Reshaping a minibinder's interface with a HotDog domain protein

The binder covers a surface made of a beta strand, the neighbouring helix and nearby loops on its target, a bacterial HotDog ACOT-type domain-containing protein. The starting design lays its third strand alongside the target's strand and rests its helix against the hydrophobic side chains next to it. All structures and binding outcomes here are computational estimates, and none has been measured.

Target: MAKKELVIKVVAMPRDINPDGDMFGGWILSQMDLAAYLHVRKHTRARVVTVAIDNIVFHHPVFIGDCLICYAITEKIGRTSITVKIDVIVERKEGHAQQQVTEGRFTFVAIGEDKKPVPLING

Starting binder: MSSDREMKLRLKDEDGNEAEIRIRLDEDGKIYIRMRSEDPDLFKKAMKYVSEAYKLFLKRLAESQ

Folding the sequences together gives this model.
């Protein structure tokens, strides 16, 4: 059973924007990666690292004061890897309207101390 | 034509590890980003460059119109 999980809820702050005004894309990706990681930690105690991001699509901008909400759902569990879909919703500061702004897929691999893949589930 | 609708950036470290950022425009006008690396530290570095890569891709698309 694949169940959507609310993982991150955070307000976009002025310090999240660099002087060029374009770091929201990078900031959003960082939030998505964190959300995916926190979701994955529920499936394994192994050390996991992100090795792939696929199909990131930016539909709408995020503005200062918007509340960014990341939902995670597990799409695939392999022997050493797990793929999580992240949906990013914003709640606009005015009117509290919700809008999907981004989505994407994050693949993590469980690794040992030598950075080589290990099973997600130990024994 | 396909080079105008796709951009690849590769990062390499001193140990020969690679990370790749690939950005493409599909037939429906959607922009897709893919990032891959077998080295987690290099993947994190690539993540920091994705915003610049996206901006550059958008400039290329605008100039090709």
């Amino acid at each position: 059973m694949a169940k959507k999980e609310l993982v991150i809820k955070v307000v976009a702050m002025p310090r999240d924007i660099n002087p060029d005004g374009d770091m929201f894309g990078g900031w959003i990706l960082s939030q998505m990666d964190l959300a995916a990681y926190l979701h994955v930690r529920k499936h394994t105690r192994a050390r996991v690292v992100t090795v792939a991001i696929d199909n990131i699509v930016f539909h709408h901008p995020v503005f200062i004061g918007d509340c960014l909400i990341c939902y995670a759902i597990t799409e695939k569990i392999g022997r050493t890897s797990i793929t999580v879909k992240i949906d990013v919703i914003v709640e606009r500061k005015e009117g509290h309207a919700q809008q999907q702004v981004t989505e994407g897929r994050f693949t993590f691999v469980a690794i040992g101390e030598d950075k080589k893949p290990v099973p997600l589930i130990n024994g | 034509m396909s080079s105008d609708r796709e951009m690849k950036l590769r990062l390499k470290d001193e140990d020969g590890n690679e990370a790749e950022i690939r950005i493409r425009l599909d037939e429906d006008g959607k922009i897709y980003i893919r990032m891959r690396s077998e080295d987690p530290d290099l993947f994190k570095k690539a993540m920091k460059y994705v915003s610049e890569a996206y901006k550059l891709f958008l400039k290329r698309l605008a100039e090709s119109q």

Every change is made in the binder. Each mutant is compared with the parent sequence, meaning the best design so far, and its changes carry forward only if it becomes the new parent.

1. Q: Lys8, on the binder's first strand, has no steady contact with the target. Is predicted binding impaired by Lys8Arg? A: No, it is preserved, and the parent sequence stays. Arginine makes no steady contact either, so this exchange of positive side chains probably goes unnoticed at the interface.

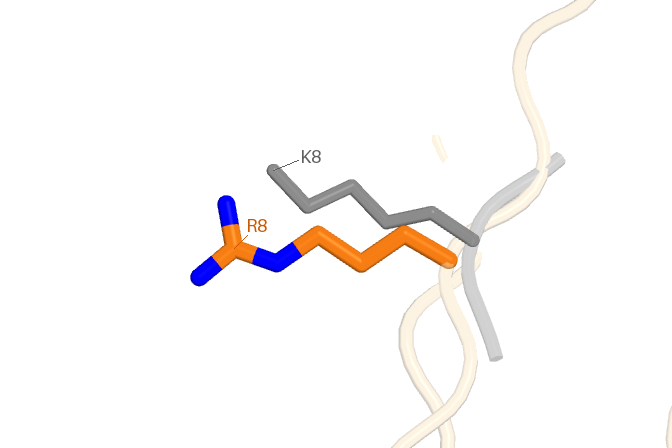
Lys8Arg, with the old side chain gray and the new one orange; target residues, blue in these close-ups, are too distant to be drawn here. In every panel, a dashed line is a polar contact in that particular model; the text follows the consensus of the predictions, so the two can differ.

2. Q: Asp41, in the binder's helix, forms a salt bridge with target Lys115. Does Asp41Gln give better predicted affinity than the parent sequence has? A: No, about equal affinity, and the change is not kept. Neutral glutamine loses the bridge, and binder Lys55 also loses its bridge to target Asp20 and its packing on Asp22. These charge pairs seem to contribute little, as is common where water competes for them.

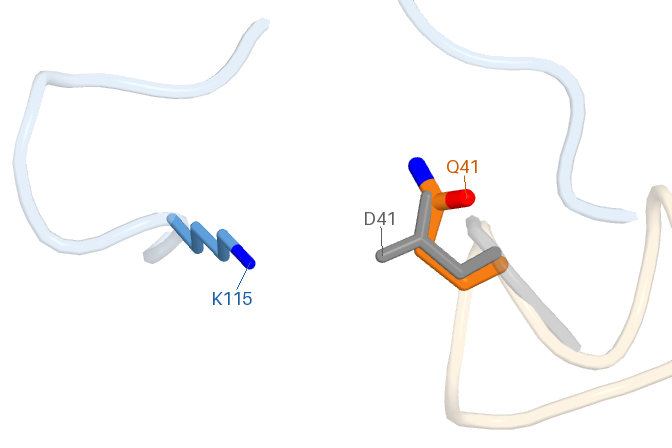
Asp41Gln beside target Lys115.

3. Q: Binder Asp41 pairs with target Lys115, while Tyr54, further along the helix, rests on target Phe58. Is Asp41Asn/Tyr54Met a predicted gain, a loss or neutral? A: Neutral, so the parent stands. Asn41 has no steady partner, and Met54 keeps the contact with Phe58. Unless the two effects cancel, the bridge is again dispensable and a flexible hydrophobic chain can stand in for the ring.

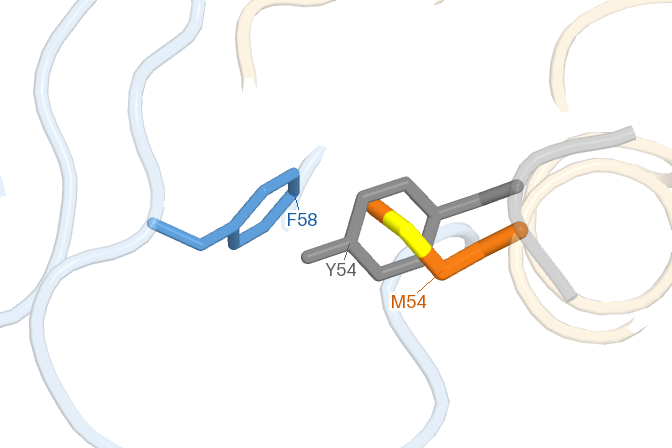
Tyr54Met with target Phe58.

4. Q: Phe43, in the binder's helix, lies against the target strand at Thr50, Val51, Ala52 and Ile53. Can Phe43Met be made without losing predicted binding? A: Yes, binding should improve, and this mutant becomes the parent sequence. Methionine covers the same residues. Binder Met35 now reaches target Leu29, while binder Arg34 loses its salt bridge to target Asp54. A flexible side chain may fit this stretch better than a rigid ring and let its neighbours settle.

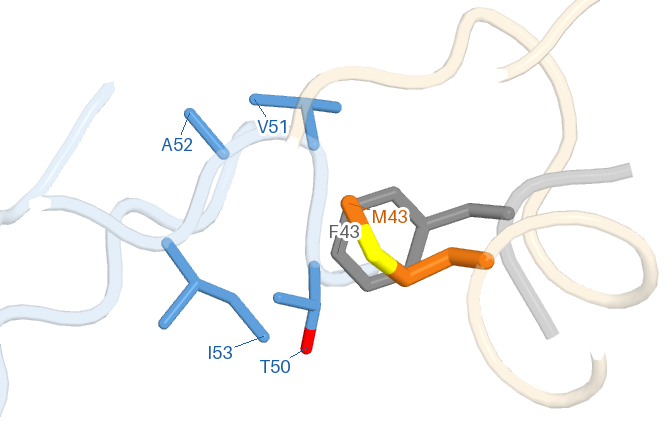
Phe43Met against target Thr50, Val51, Ala52 and Ile53.

5. Q: Tyr32, on the binder's third strand, packs against target Asn55 and Val57. Does Tyr32Arg confer improved recognition of the target in the model? A: Yes, predicted recognition improves, and Arg32 joins the parent sequence. Arginine keeps the contact with Val57 but not with Asn55, so the contacts alone do not explain the gain. Its long stem may cover the valine while its charged tip stays in water.

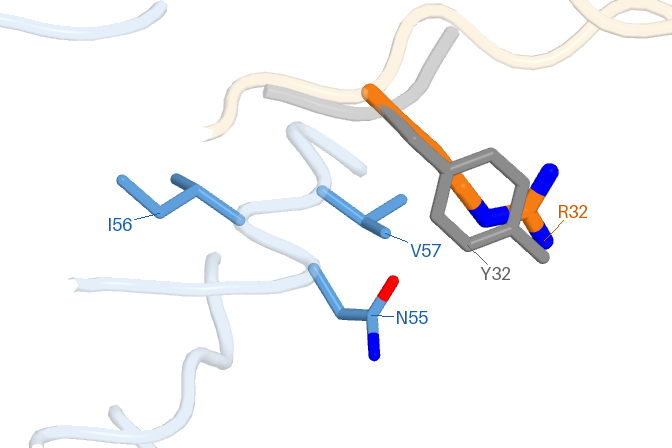
Tyr32Arg near target Asn55, Ile56 and Val57.

6. Q: In the current parent, helix residue Met47 touches target Leu29, Asp33, Thr50 and Ile53. Is predicted binding impaired by Met47His? A: Yes, severely, and Met47 stays. Histidine retains only Leu29. Binder Met43 also comes off target Ile53, and binder Val50 off Leu29. A shorter, polar ring probably cannot fill the space between the target's helix and strand, so the surrounding packing loosens too.

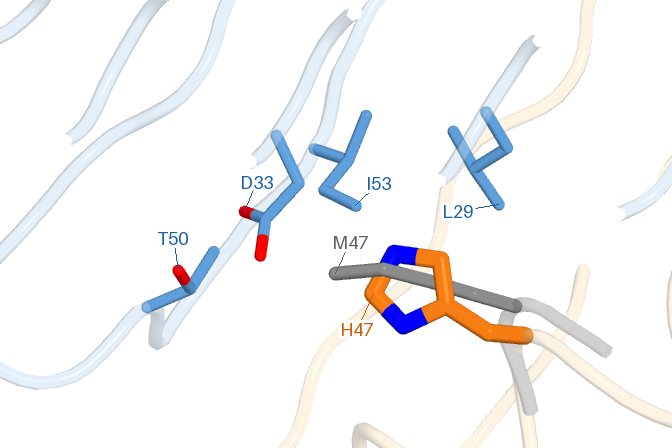
Met47His among target Leu29, Asp33, Thr50 and Ile53.

7. Q: Ser51, in the binder's helix, hydrogen-bonds to the backbone of target Gly26. Does Ser51Asp give better predicted affinity than the parent has? A: No, about the same, and serine is retained. Aspartate packs on target Phe24 and Gly25 and bonds to the backbone of Gly25 and Gly26, as suits a carboxylate near the start of a helix. However, binder Met35 loses target Leu29 and binder Met47 loses target Thr50, which may offset any benefit.

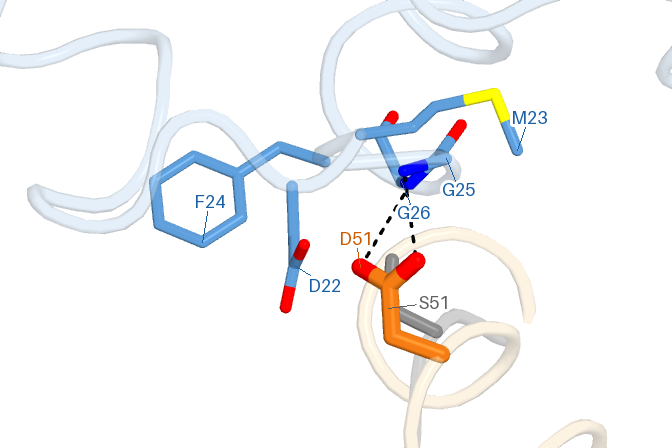
Ser51Asp beside target Asp22, Met23, Phe24, Gly25 and Gly26.

8. Q: Arg36, on the binder's third strand, lies on target Ala52 and forms a salt bridge with Asp54. Pro40, at the start of the binder's helix, touches target Val49. Is Arg36Leu/Pro40Val a predicted gain, a loss or neutral? A: A loss, and neither change is kept. Leu36 and Val40 preserve the packing, but the bridge is gone. Binder Arg34 now brushes Asp54, while Met47 loses target Thr50 and Ser51 its bond to target Gly26. The missing charge, the loss of a proline suited to starting a helix, or both could be responsible.

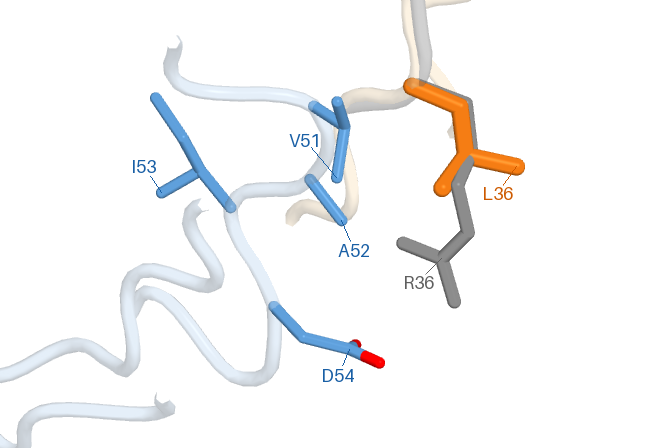
Arg36Leu with target Val51, Ala52, Ile53 and Asp54.

9. Q: Ile33, on the binder's third strand, makes backbone hydrogen bonds with target Asn55 and Ile56 and packs on Ile56 and Phe58. Binder Pro40 touches target Val49. Can Ile33Met/Pro40Ile be made without losing predicted binding? A: No, binding likely drops, so the parent stays. Met33 holds on to Ile56 but loses Phe58 and the Asn55 bond, while Ile40 still touches Val49. Methionine may support the strand pairing less well than isoleucine, though this mutant shares the loss of proline with the previous one and the causes cannot be separated.

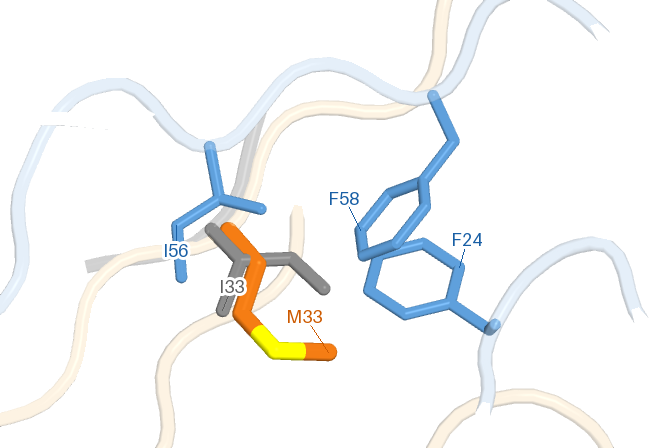
Ile33Met near target Phe24, Ile56 and Phe58.

10. Q: Binder Arg32 rests on target Val57. Does Arg32Leu confer improved recognition in the model? A: No, predicted recognition worsens, and arginine remains. Leucine only grazes target Ile56 and Val57. Since arginine also outperforms tyrosine, the position seems to favor length combined with flexibility or positive charge over simple hydrophobicity.

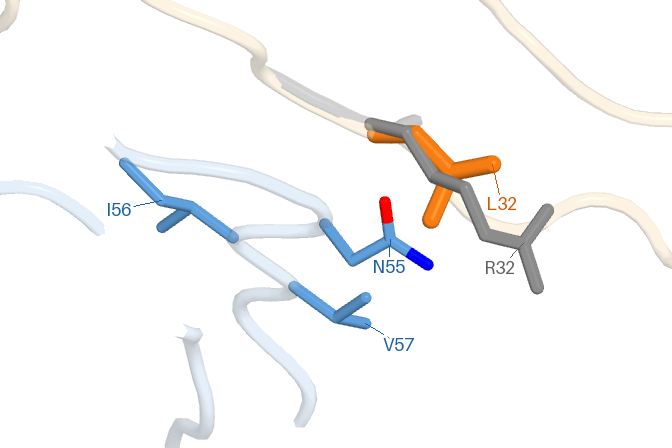
Arg32Leu near target Asn55, Ile56 and Val57.

11. Q: Binder Tyr54 packs against target Phe58. Is predicted binding impaired by Tyr54Val? A: No, it is preserved, and the parent is unchanged. Valine touches target Phe24 instead. Binder Ile31 also reaches Phe24, Arg34 meets target Asp54 and Met35 meets target Ile56, while Ser51 loses its bond to target Gly26. Repacking around the smaller side chain may make up for the missing ring.

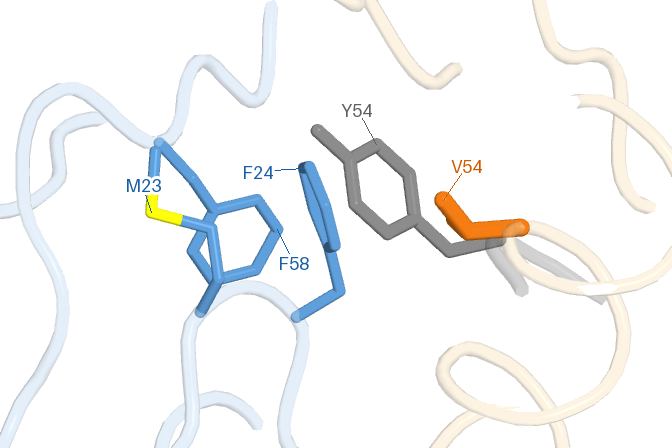
Tyr54Val with target Met23, Phe24 and Phe58.

12. Q: Binder Ile33 pairs with the backbone of target Asn55 and Ile56 and packs on Ile56 and Phe58, while binder Ser51 bonds to target Gly26. Does Ile33Phe/Ser51Gln give better predicted affinity than the parent has? A: No, about equal affinity, and neither change carries forward. Phe33 keeps the isoleucine's contacts and adds target Phe24. Gln51 trades Gly26 for a hydrogen bond to target Asp22 and packing on Phe24. There appears to be room for both larger side chains, but no net benefit from them.

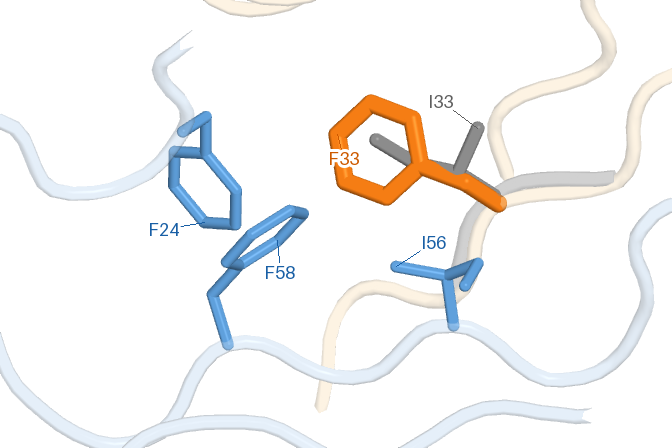
Ile33Phe among target Phe24, Ile56 and Phe58.

13. Q: Met35, on the binder's third strand, bonds to the backbone of target Ile53 and packs on Leu29 and Ile53. Is Met35Tyr a predicted gain, a loss or neutral? A: A large loss, and the change is discarded. Tyrosine keeps these contacts and adds target Ile56, so lost contacts do not account for the result. A bulky ring with a polar hydroxyl may crowd this hydrophobic space.

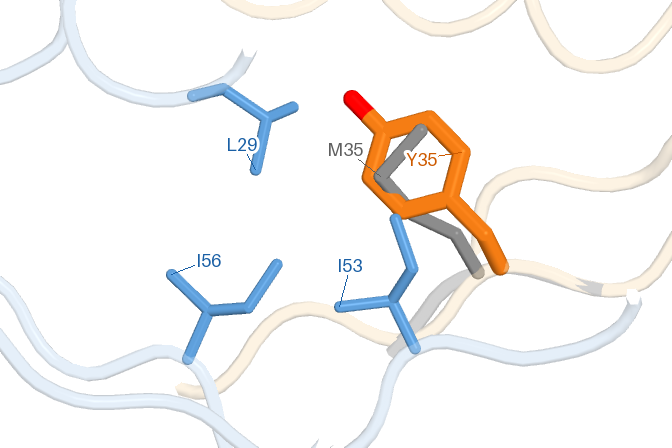
Met35Tyr against target Leu29, Ile53 and Ile56.

14. Q: Lys30, near the start of the binder's third strand, touches target Val57 in the current parent. Can Lys30Gly be made without losing predicted binding? A: No, binding likely drops sharply, and lysine stays. Glycine has no steady target contact, and binder Met47 loses target Thr50. Besides removing the stem that lies on Val57, glycine may loosen the strand that must pair with the target.

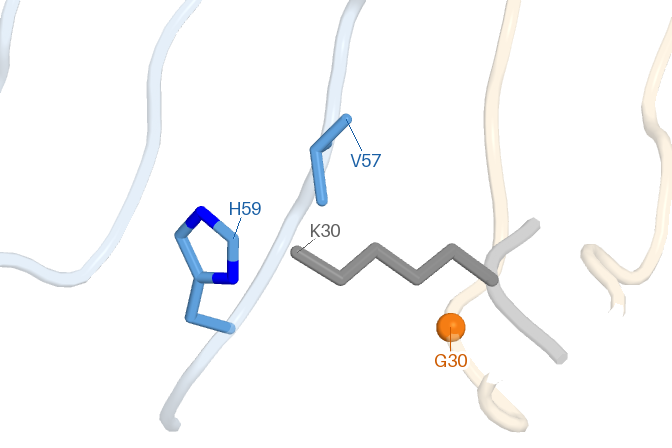
Lys30Gly near target Val57 and His59.

15. Q: Ser37, at the end of the binder's third strand, pairs with the backbone of target Val51, and binder Ser51 bonds to target Gly26. Does Ser37Arg/Ser51Asn confer improved recognition in the model? A: No, predicted recognition worsens greatly, and both serines remain. Arg37 packs on target Val49 and Val51 and bonds to the backbone of Thr50, but the pairing with Val51 is lost. Asn51 only rests on target Gly25. Binder Met43 loses target Val51, and Met47 loses Thr50. Because position 51 tolerates other polar residues, Arg37 is the likelier cause, although it is not tried alone.

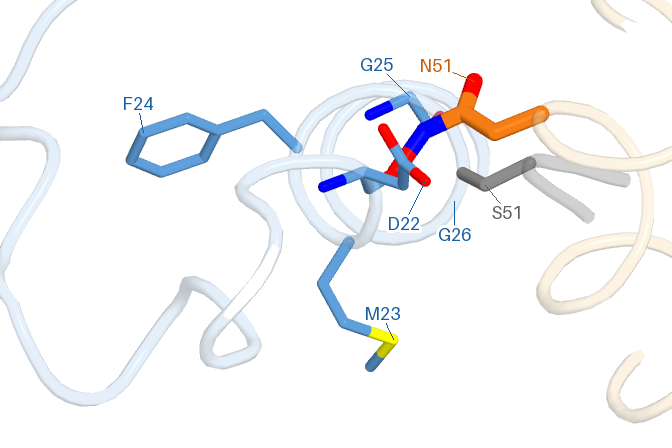
Ser51Asn beside target Asp22, Met23, Phe24, Gly25 and Gly26.

16. Q: Binder Arg36 engages target Ala52 and Asp54, and binder Ser37 pairs with target Val51. Is predicted binding impaired by Arg36Tyr/Ser37Thr? A: Yes, it is impaired, and the parent stands. Thr37 keeps the backbone bond, but Tyr36 merely skims Val51 and Ala52 and forms no salt bridge. Binder Ser51 also loses its bond to target Gly26. Both mutants lacking Arg36 fare worse, which suggests that its bridge matters, though each carries a second change.

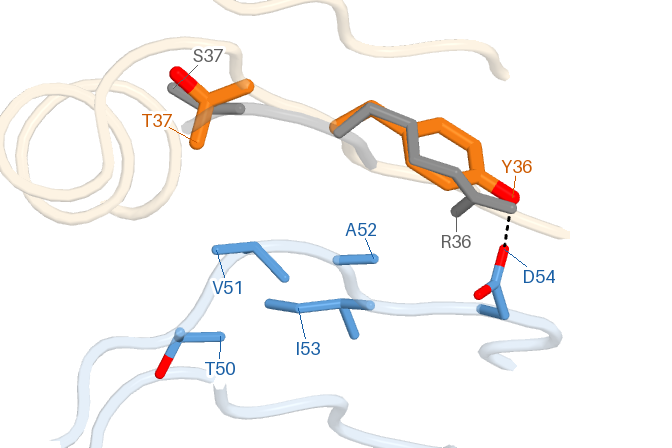
Arg36Tyr/Ser37Thr along target Thr50, Val51, Ala52, Ile53 and Asp54.

17. Q: Leu9, on the binder's first strand, has no steady target contact, while binder Met35 packs on target Leu29 and Ile53 and bonds to the latter's backbone. Does Leu9Val/Met35Leu give better predicted affinity than the parent has? A: Yes, better affinity, and this mutant becomes the parent sequence. Val9 stays clear of the target, and Leu35 keeps its hold on Ile53 but leaves Leu29. Binder Ser51 shifts from target Gly26 to Phe24. Compact leucine may fit where tyrosine seems to crowd, but Val9 could also help through the binder's own fold.

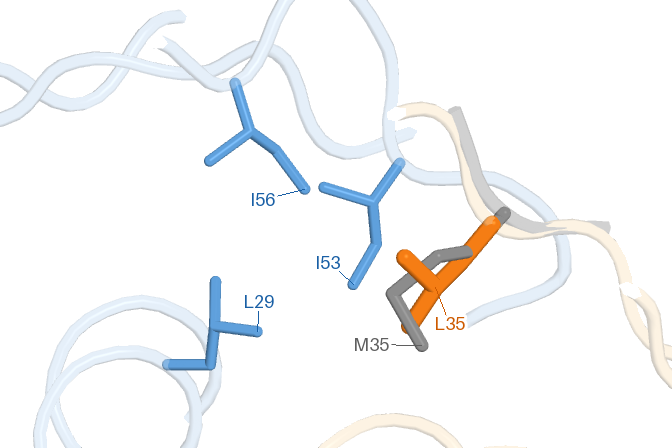
Met35Leu near target Leu29, Ile53 and Ile56.

18. Q: In this parent, binder Tyr54 rests on target Phe24. Is Tyr54Phe a predicted gain, a loss or neutral? A: A loss, so tyrosine stays. Phenylalanine makes no steady target contact, and binder Ser51 also comes off Phe24. Methionine and valine are tolerated in earlier parents and both still touch the target, so keeping a contact here may matter more than the hydroxyl itself.

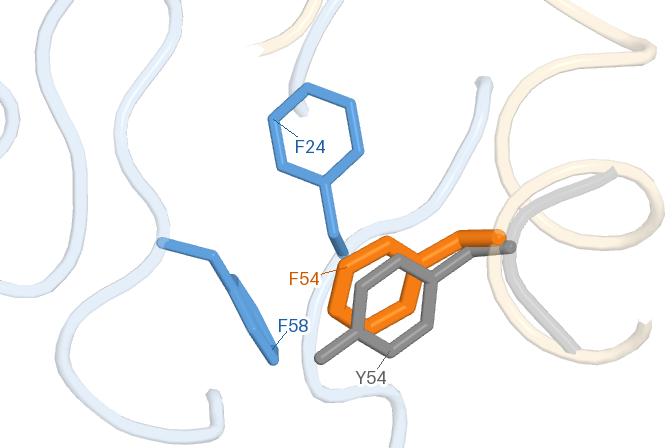
Tyr54Phe with target Phe24 and Phe58.

The best design overall is mutant 17, which carries Leu9Val/Tyr32Arg/Met35Leu/Phe43Met. It is predicted to bind far better than the starting design, and its interface is modelled with confidence.

Final binder: MSSDREMKVRLKDEDGNEAEIRIRLDEDGKIRIRLRSEDPDLMKKAMKYVSEAYKLFLKRLAESQ

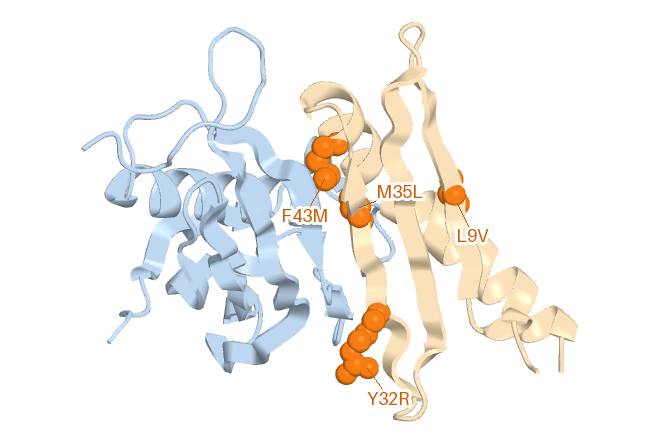
The whole final complex, with the target pale blue, the binder pale orange and the side chains that differ from the start as orange spheres.

The predictions favor a binder that pairs its backbone with the target's strand, through Ile33 to target Asn55 and Ile56, Leu35 to Ile53, and Ser37 to Val51. Along this binder strand they favor arginine at 32, over target Val57, and a hydrophobic residue at 33 that reaches Ile56 and Phe58. Position 35 does best with an aliphatic side chain. Arginine at 36, facing target Asp54, and a small residue at 37 look worth keeping, on the evidence of paired changes.

In the binder's helix, the predictions favor flexible methionines at 43 and 47 to cover the target's Thr50 to Ile53 stretch and Leu29. Pro40 rests on target Val49, Val50 on Leu29, and Ser51 and Tyr54 on Phe24. Position 51 accepts several polar residues, and the salt bridge from position 41 appears optional.

The largest predicted losses argue against histidine at 47, tyrosine at 35, glycine at 30 and probably arginine at 37. Leucine at 32, phenylalanine at 54 and the pairs of changes that replace Pro40 are also disfavored. On this surface, the predictions favor side chains that fit without disturbing the strand pairing over those that simply touch more of the target.